Client: The target is the CRISPR-associated endoribonuclease Cas2 from Thermotogales.

Target sequence: MSRRILLVYDVNEKRVAKVHRLLLRYLVWRQNSTFEGKLTNGAIKEMIRKISRYIKPEENDGVAIYYLSSKDSVTVEILGTDKGNKFSNFIE

Starting minibinder: EEEEEEEEEEDEERVDRFIRAMLRFERYKHRLIRRARRSRPSPRALRWLRRLLRLQERMSAADGRRQRIAELRREIRLFTRVPRRALAVLEAQ

Predicted structure:
């Protein structure tokens, strides 16, 4: 069974090329740091496992995965740092 | 059976509309963040950025929780209705 997902990442430039290249193996690149596609649950688990080895939460790397498996609902999974925190530097 | 197929087509269109809205939102967000990193935002831009922060916090607070696509899309669309002038000020900085 395949699930449709939308993935958005924000990763330090030192690691971004590796993350982007990895994601191209699983998803279709749409724009900037955003990917979209359909994956089996096994492929999703494998992708997440591999991404997790690259990202560094302590350096504010973050990935948001939007699961669109239900036509009426979306579930969000966050890997690493919540992307919302990146705006606080501009407000404070 | 015909109703099921029609409903499935409408649901797929609903998901597609959500994805397009998210792509537009991410483009604007990316441009605004990049611009704000290069220069200090004006007071008007700061008010708008605070609204963006609140939206992002709500999206993050839904981690692992199910949200309705229509509700999330509506919030994203409300954000993108920020006056074009305010967005242009940020981009001109």
């Amino acid at each position: 069974m395949s699930r449709r997902i939308l993935l958005v990442y924000d990763v330090n430039e030192k690691r971004v090329a590796k993350v982007h290249r990895l994601l191209l193996r699983y998803l279709v690149w749409r724009q900037n740091s955003t990917f979209e596609g359909k994956l089996t649950n096994g492929a999703i688990k494998e992708m997440i496992r591999k991404i997790s080895r690259y990202i560094k939460p302590e350096e504010n790397d973050g990935v948001a995965i939007y699961y669109l498996s239900s036509k009426d609902s979306v579930t969000v999974e966050i890997l690493g740092t919540d992307k919302g925190n990146k705006f606080s530097n501009f407000i404070e | 059976e015909e109703e099921e197929e029609e409903e499935e087509e409408e649901d797929e269109e609903r998901v597609d509309r959500f994805i397009r809205a998210m792509l537009r939102f991410e483009r604007y967000k990316h441009r605004l963040i990049r611009r704000a990193r290069r220069s200090r935002p004006s007071p008007r831009a700061l008010r708008w950025l605070r609204r963006l922060l609140r939206l992002q916090e709500r999206m993050s607070a839904a981690d692992g929780r199910r949200q309705r696509i229509a509700e999330l899309r509506r919030e994203i669309r409300l954000f993108t209705r920020v006056p074009r002038r305010a967005l242009a000020v940020l981009e001109a900085q």

Consultant: All the structures and outcomes here come from computation, not from experiment.

Client: The first candidate carries F18→Y in the binder's first helix, where F18 rests against target L68. How does it fare against the starting design?

Consultant: Likely far worse, and no reliable binding pose emerges. Tyrosine adds only a hydroxyl, which may be costly to bury against a leucine.

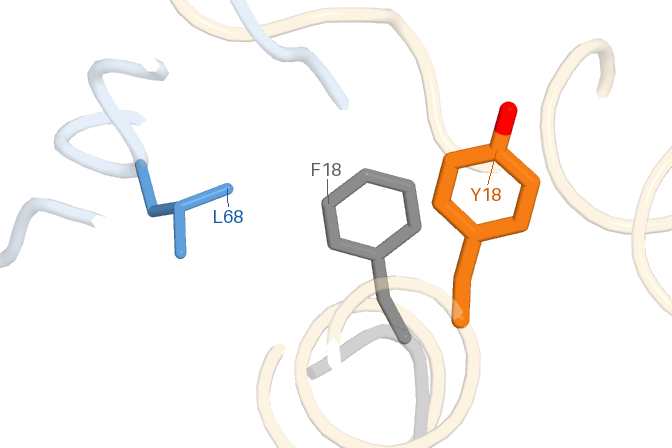
F18→Y beside target L68, with the old side chain gray, the new one orange and target residues blue. Only one of the repeated predictions is pictured each time, with dashes for its possible hydrogen bonds; some don't hold up in repeat predictions, and the text doesn't count them.

Client: In the binder's second helix, L49 grazes target I91 and L53 lies against it. Is L49→W with L53→V beneficial, detrimental or neutral?

Consultant: Strongly detrimental, by prediction, with no dependable pose. Tryptophan may crowd the site or the shorter valine may lose its reach, but the pair doesn't reveal which.

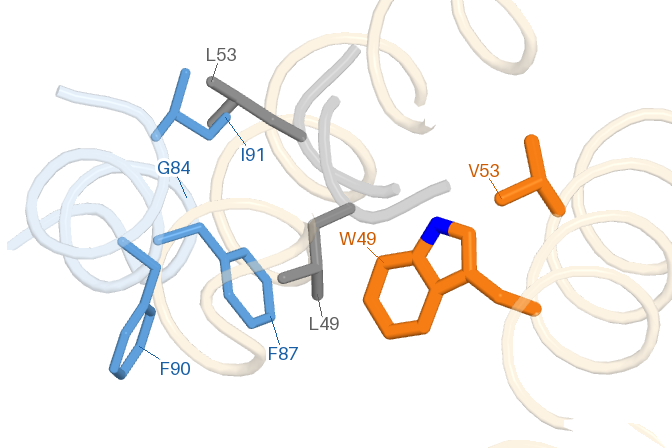
L49→W and L53→V near target F87, F90 and I91.

Client: Binder I33, in the first helix, contacts target F87. Is I33→Y, together with L49→V beside target I91, likely to hurt the interaction?

Consultant: Yes, it likely hurts badly, and the binder has no settled placement. Both side chains change size and shape, so I suspect a poor fit around the target's hydrophobic C-terminal helix.

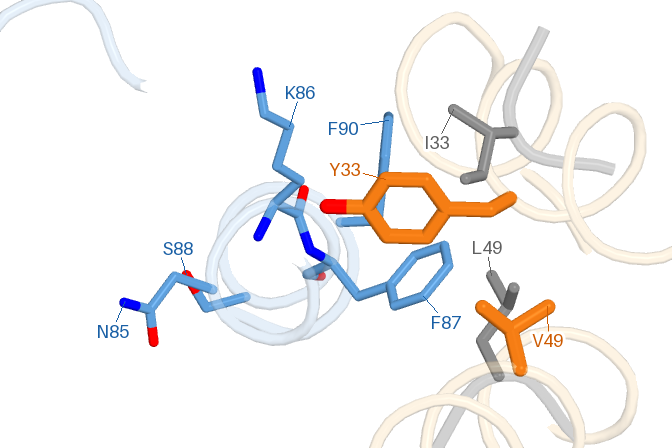
I33→Y and L49→V near target K86, F87 and F90.

Client: Next are F18→L, at the contact with target L68, and R50→K, where the second helix meets target I91. Will this candidate bind worse?

Consultant: Yes, it is predicted to, and its pose is uncertain. Leucine stays hydrophobic and lysine stays positive, so lost size or shape may matter at either position. The starting design is still the best so far.

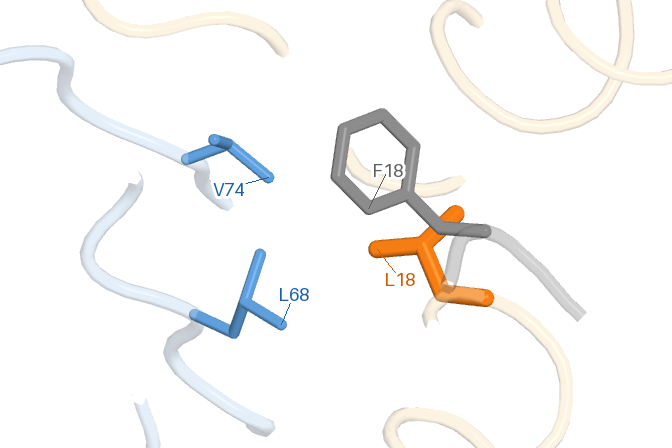
F18→L near target L68 and V74.

Client: Binder D63 sits in a loop with no lasting target contact, and R66, in the strand that follows, leans on target S73. How would D63→N with R66→T fare?

Consultant: Likely better, and both mutations are carried forward. Binder N63 nestles against target I78 and hydrogen-bonds to its backbone, while binder T66 hydrogen-bonds to target T75. Elsewhere, binder R14 gains contact with target D72. Short, neutral polar groups seem to suit this exposed strand edge, though neither mutation can take the credit alone.

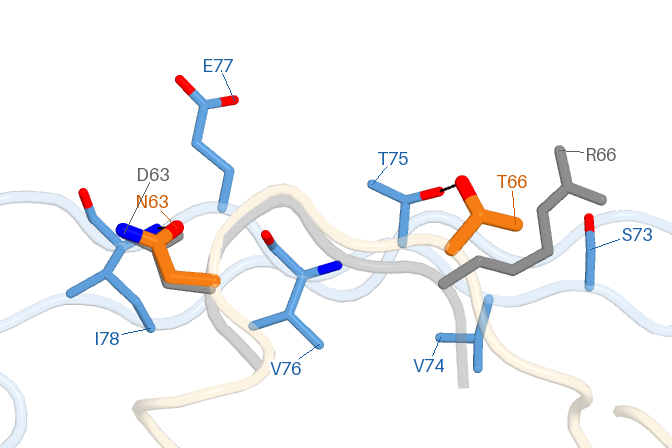
D63→N and R66→T along target residues S73 to I78.

Client: Binder V15, in the first helix, touches target R4 and L68. Which label fits V15→Q?

Consultant: Heavily detrimental, as modelled, leaving no trustworthy pose. A polar amide is probably a poor substitute for valine against that leucine and the arginine's hydrocarbon stem.

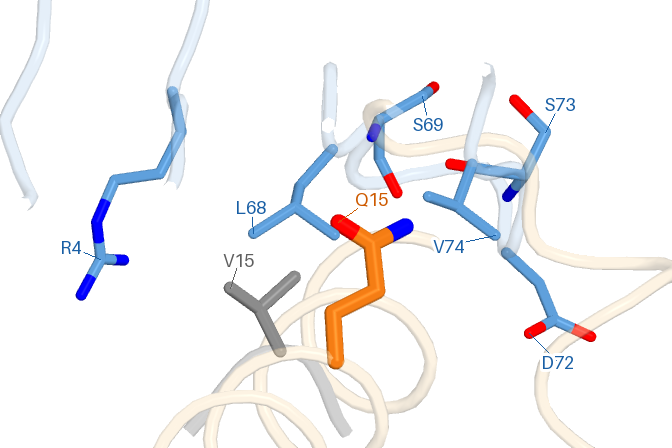
V15→Q near target R4 and L68.

Client: The binder's new T66 hydrogen-bonds to target T75. Is T66→I likely to hurt?

Consultant: Yes, severely, according to the prediction, which finds no convincing complex. Isoleucine keeps threonine's branching but cannot make its side-chain hydrogen bond. Since the original arginine also allowed a pose, this position seems to prefer a polar group.

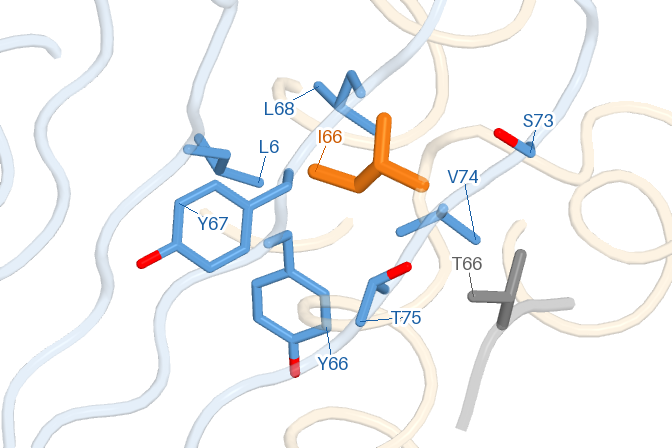
T66→I near target S73, V74 and T75.

Client: Binder I69, in the third helix, touches target L68, D72, S73 and V74, and hydrogen-bonds to D72 through the backbone. Will I69→F, plus V15→F at the contact with target R4 and L68, bind worse?

Consultant: Yes, worse binding is expected. Binder F69 keeps the same neighbors but drops one hydrogen bond to target D72, and binder F15 spreads to target I5, Y67 and V74. Binder E12 gains a salt bridge with target R4, but binder F18 and I19 both lose target L68. The added bulk may displace packing that already fits well.

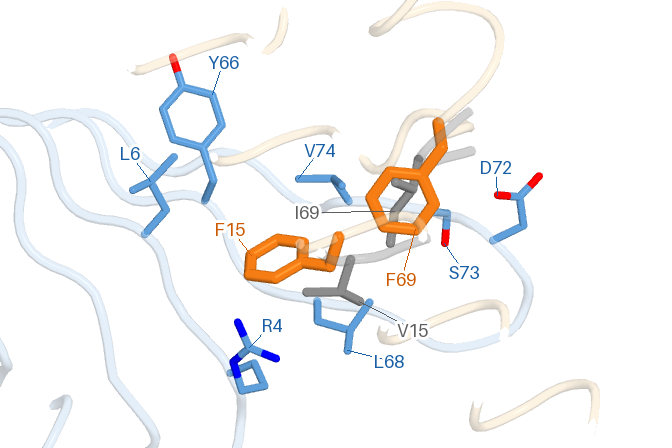
V15→F and I69→F around target R4, L68, D72 and V74.

Client: Binder L52, in the second helix, sits against target F87. How would L52→Q compare with the best design so far?

Consultant: Likely much worse, without a credible pose. Glutamine is similar in size but polar, which suggests that the target's ring needs a hydrophobic partner here.

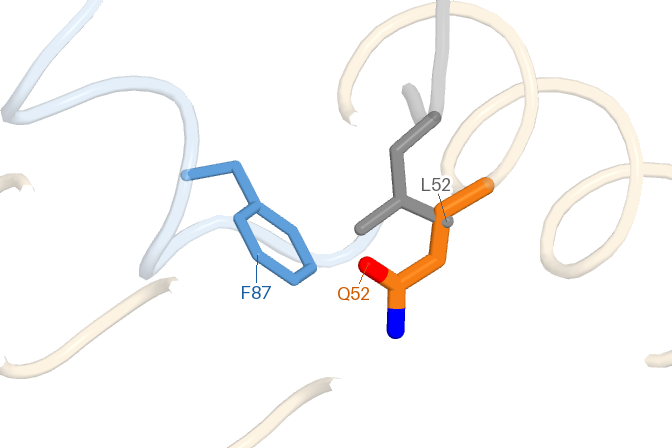
L52→Q beside target F87.

Client: In the best design so far, binder L32 in the first helix just brushes target F87, and binder L49 presses on it. How would you label L32→D with L49→I?

Consultant: Very detrimental, in the prediction, and the placement is unresolved. Aspartate brings a charge next to a hydrophobic patch, while isoleucine moves the branch point toward the backbone. Either could be responsible.

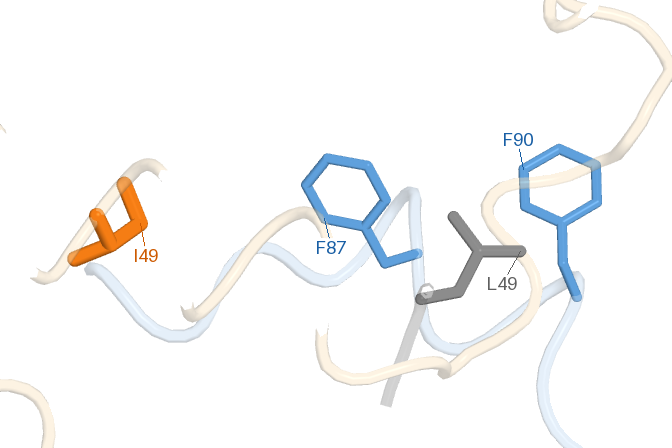
L49→I near target F87 and F90.

Client: Binder R38, in the first helix, makes no consistent contact with the target. Is R38→A likely to hurt?

Consultant: No, it should actually help, and it joins the best design so far. Alanine makes no lasting contact either, so the interface doesn't explain the gain. It might steady the helix or relieve repulsion among the binder's many arginines, but that is speculation.

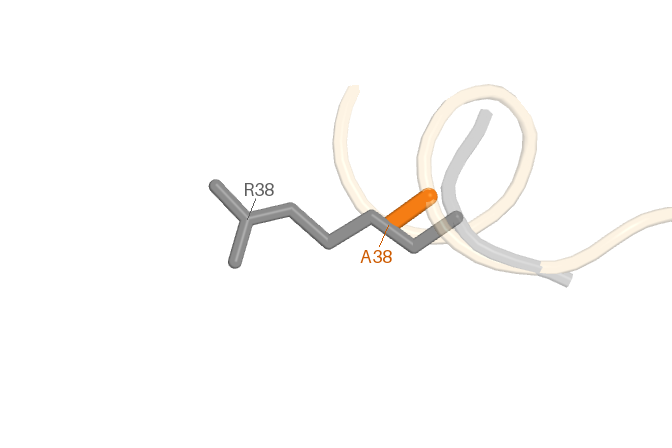
R38→A, with no target residue close enough to be drawn.

Client: Also in the first helix, binder E26 contacts target V8, and binder L32 now rests on target F87. Will E26→Q with L32→V bind worse?

Consultant: No, it is predicted to bind better, and both mutations are kept. Binder Q26 stays on target V8, while binder V32 only skims target F87. Binder D11 loses contact with target S70, and binder R68 loses a salt bridge to target D72, so the contacts offer no obvious explanation. Removing a charge beside hydrophobic V8 could help, but that change isn't tested alone.

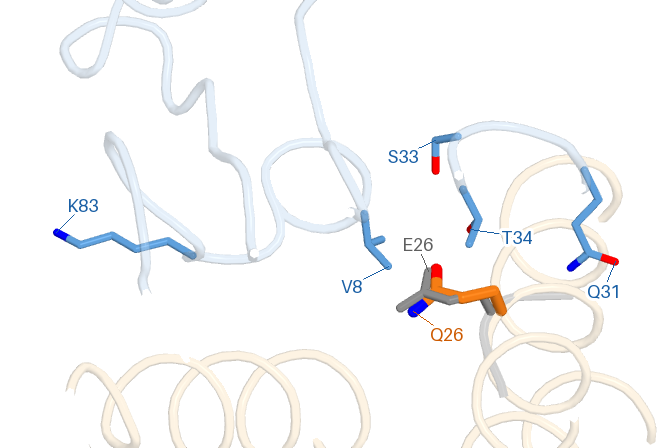
E26→Q near target V8, Q31 and T34.

Client: How would V15→Q with I69→T fare? Binder V15 still touches target R4 and L68, and binder I69 covers target L68 and D72 to V74.

Consultant: Likely far worse, with no pose to rely on. Both mutations put polar groups near target L68, and V15→Q already does this much damage alone, so we learn little about the threonine.

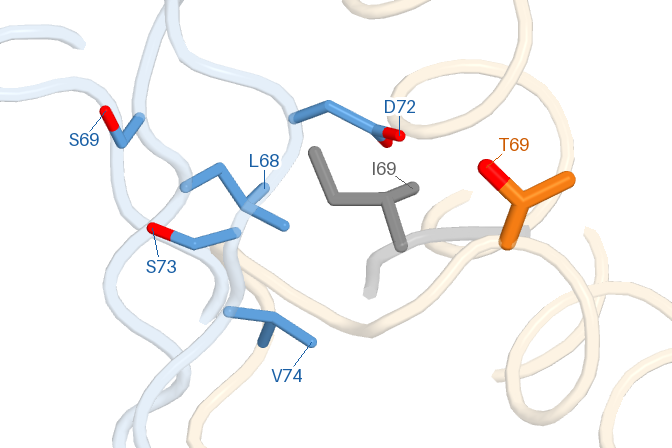
I69→T near target L68, D72, S73 and V74.

Client: Binder A62, in the second helix, scarcely reaches target V76. Which label fits A62→L combined with I69→T, at that same site by target L68 and D72 to V74?

Consultant: Neutral, as computed, so neither is adopted. Binder L62 now packs against target V76. Binder T69 loses isoleucine's packing but keeps a backbone bond to target D72 and hydrogen-bonds to the backbone of target S73. Binder R68 also regains its salt bridge with target D72. Gains and losses may roughly cancel.

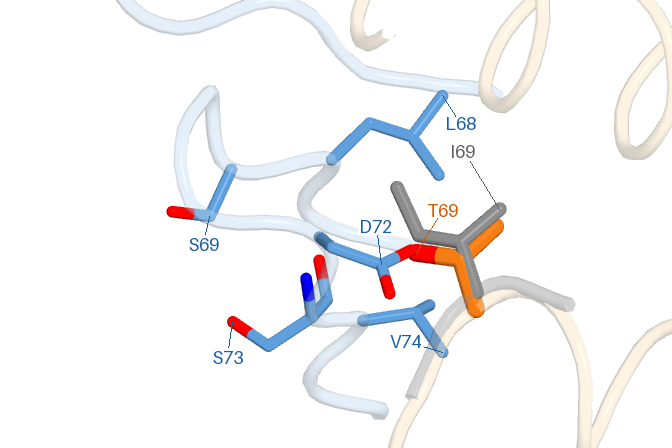
I69→T beside target L68, D72 and S73.

Client: Binder L53 currently touches target G84 and I91. Is L53→V likely to hurt when paired with V15→Q, at the contact with target R4 and L68?

Consultant: Yes, the pair likely hurts a great deal, and no clear pose forms. Glutamine at binder position 15 could account for that by itself, so the valine's own effect remains unknown.

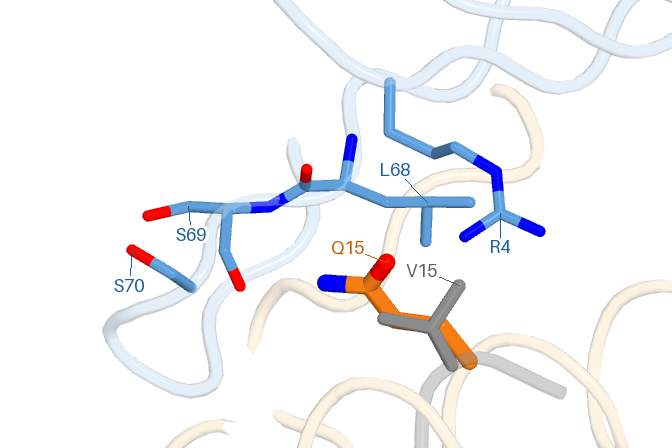
V15→Q near target R4, L68 and S69.

Client: What about I69→T alone, replacing the isoleucine that lies on target L68 and D72 to V74? Will it bind worse?

Consultant: Yes, far worse by prediction. Binder T69 keeps a backbone bond to target D72 and touches D72 and V74, but no longer packs on L68 or S73. The backbone pairing of binder R65 with target V76 goes too, as does binder L72's contact with target Y66. Isoleucine seems to anchor this stretch, and the earlier neutral result suggests that A62→L can compensate for its loss.

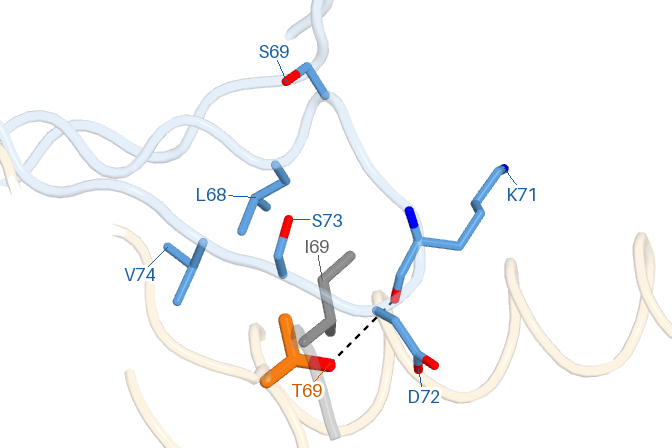
I69→T among target L68, D72, S73 and V74.

Client: Binder E12, in the first helix, has no regular target contact, and Q67, in the strand, pairs backbones with target V74. How would E12→R with Q67→L fare?

Consultant: Likely far worse. Binder R12 finds no partner and binder L67 keeps the backbone pairing, so the local contacts explain little. Elsewhere, binder D11 ends up near the like charge of target D72, binder V15 loses target R4, and binder I69 loses target L68. That suggests an unfavorable shift, which I can't assign to either mutation.

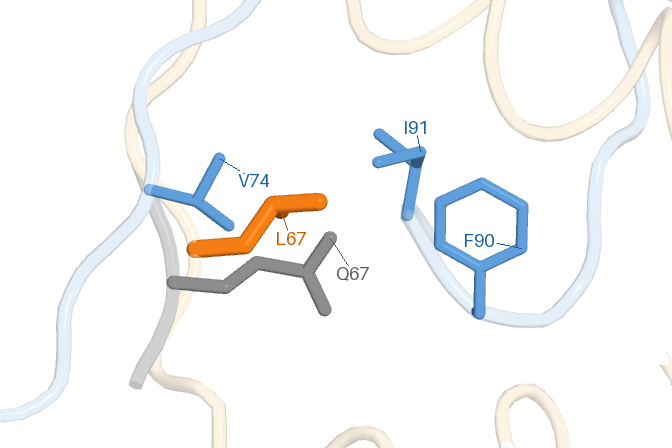
Q67→L with target V74, F90 and I91.

Client: Binder H30, in the first helix, touches target N32 and hydrogen-bonds to target S33. How would you label H30→T with I69→Y, at the site by target L68 and D72 to V74?

Consultant: Detrimental, in the model. Binder T30 hardly reaches target N32 and loses the bond to S33. Binder Y69 trades target L68 for K71 and drops one hydrogen bond to D72, while binder R14 and V15 lose target D72 and R4, respectively. Threonine may be too short, tyrosine too bulky, or both.

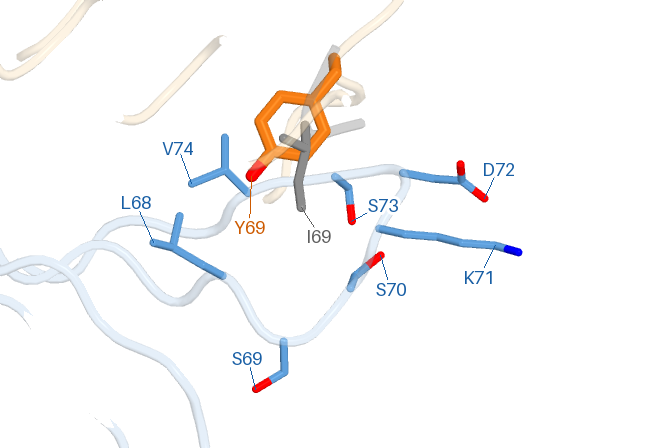
I69→Y near target L68, K71, D72 and V74.

Client: Which design is best overall?

Consultant: The one carrying E26→Q, L32→V, R38→A, D63→N and R66→T. It is predicted to bind far better than the starting design, with a confidently modelled interface.

Final sequence: EEEEEEEEEEDEERVDRFIRAMLRFQRYKHRVIRRARASRPSPRALRWLRRLLRLQERMSAANGRTQRIAELRREIRLFTRVPRRALAVLEAQ

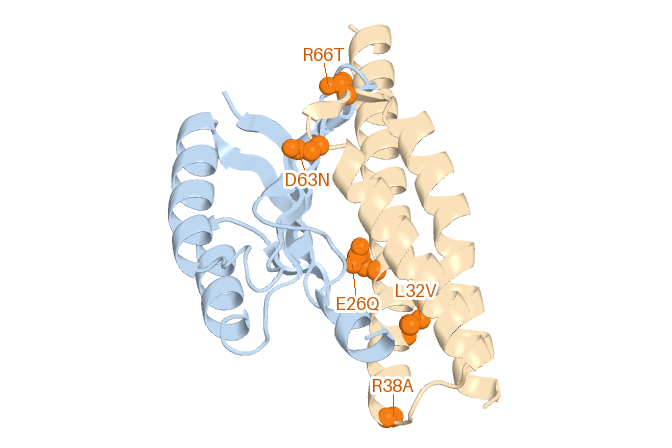
The final complex, with the target pale blue, the binder pale orange and side chains that differ from the start as orange spheres.

Client: What does this target want from a binder?

Consultant: The predictions favor closely fitting hydrophobic side chains on two patches. On the target's sheet, around L6, Y66, L68 and V74, that means binder V15, F18, I19, M22 and I69. On the target's helix, around F87, F90 and I91, it means binder I33, L49, L52 and L53, although only L52 is tested alone.

They also favor backbone pairing along the target's strand from D72 to V76, with short polar side chains nearby: binder N63 for target I78 and binder T66 for target T75. Around the edges, the best model has salt bridges from binder D16 to target R4 and binder R14 to target D72, plus hydrogen bonds from binder R27 to target Q31 and binder H30 to target S33. It also has neutral glutamine at binder position 26, against target V8, and alanine at 38, away from the interface.

The predictions argue against polar replacements at binder positions 15, 18 and 52, threonine at 69 without compensation, and isoleucine at 66. Larger aromatic rings at 15, 33, 49 and 69 appear only in paired mutations, but every such candidate is predicted to bind worse.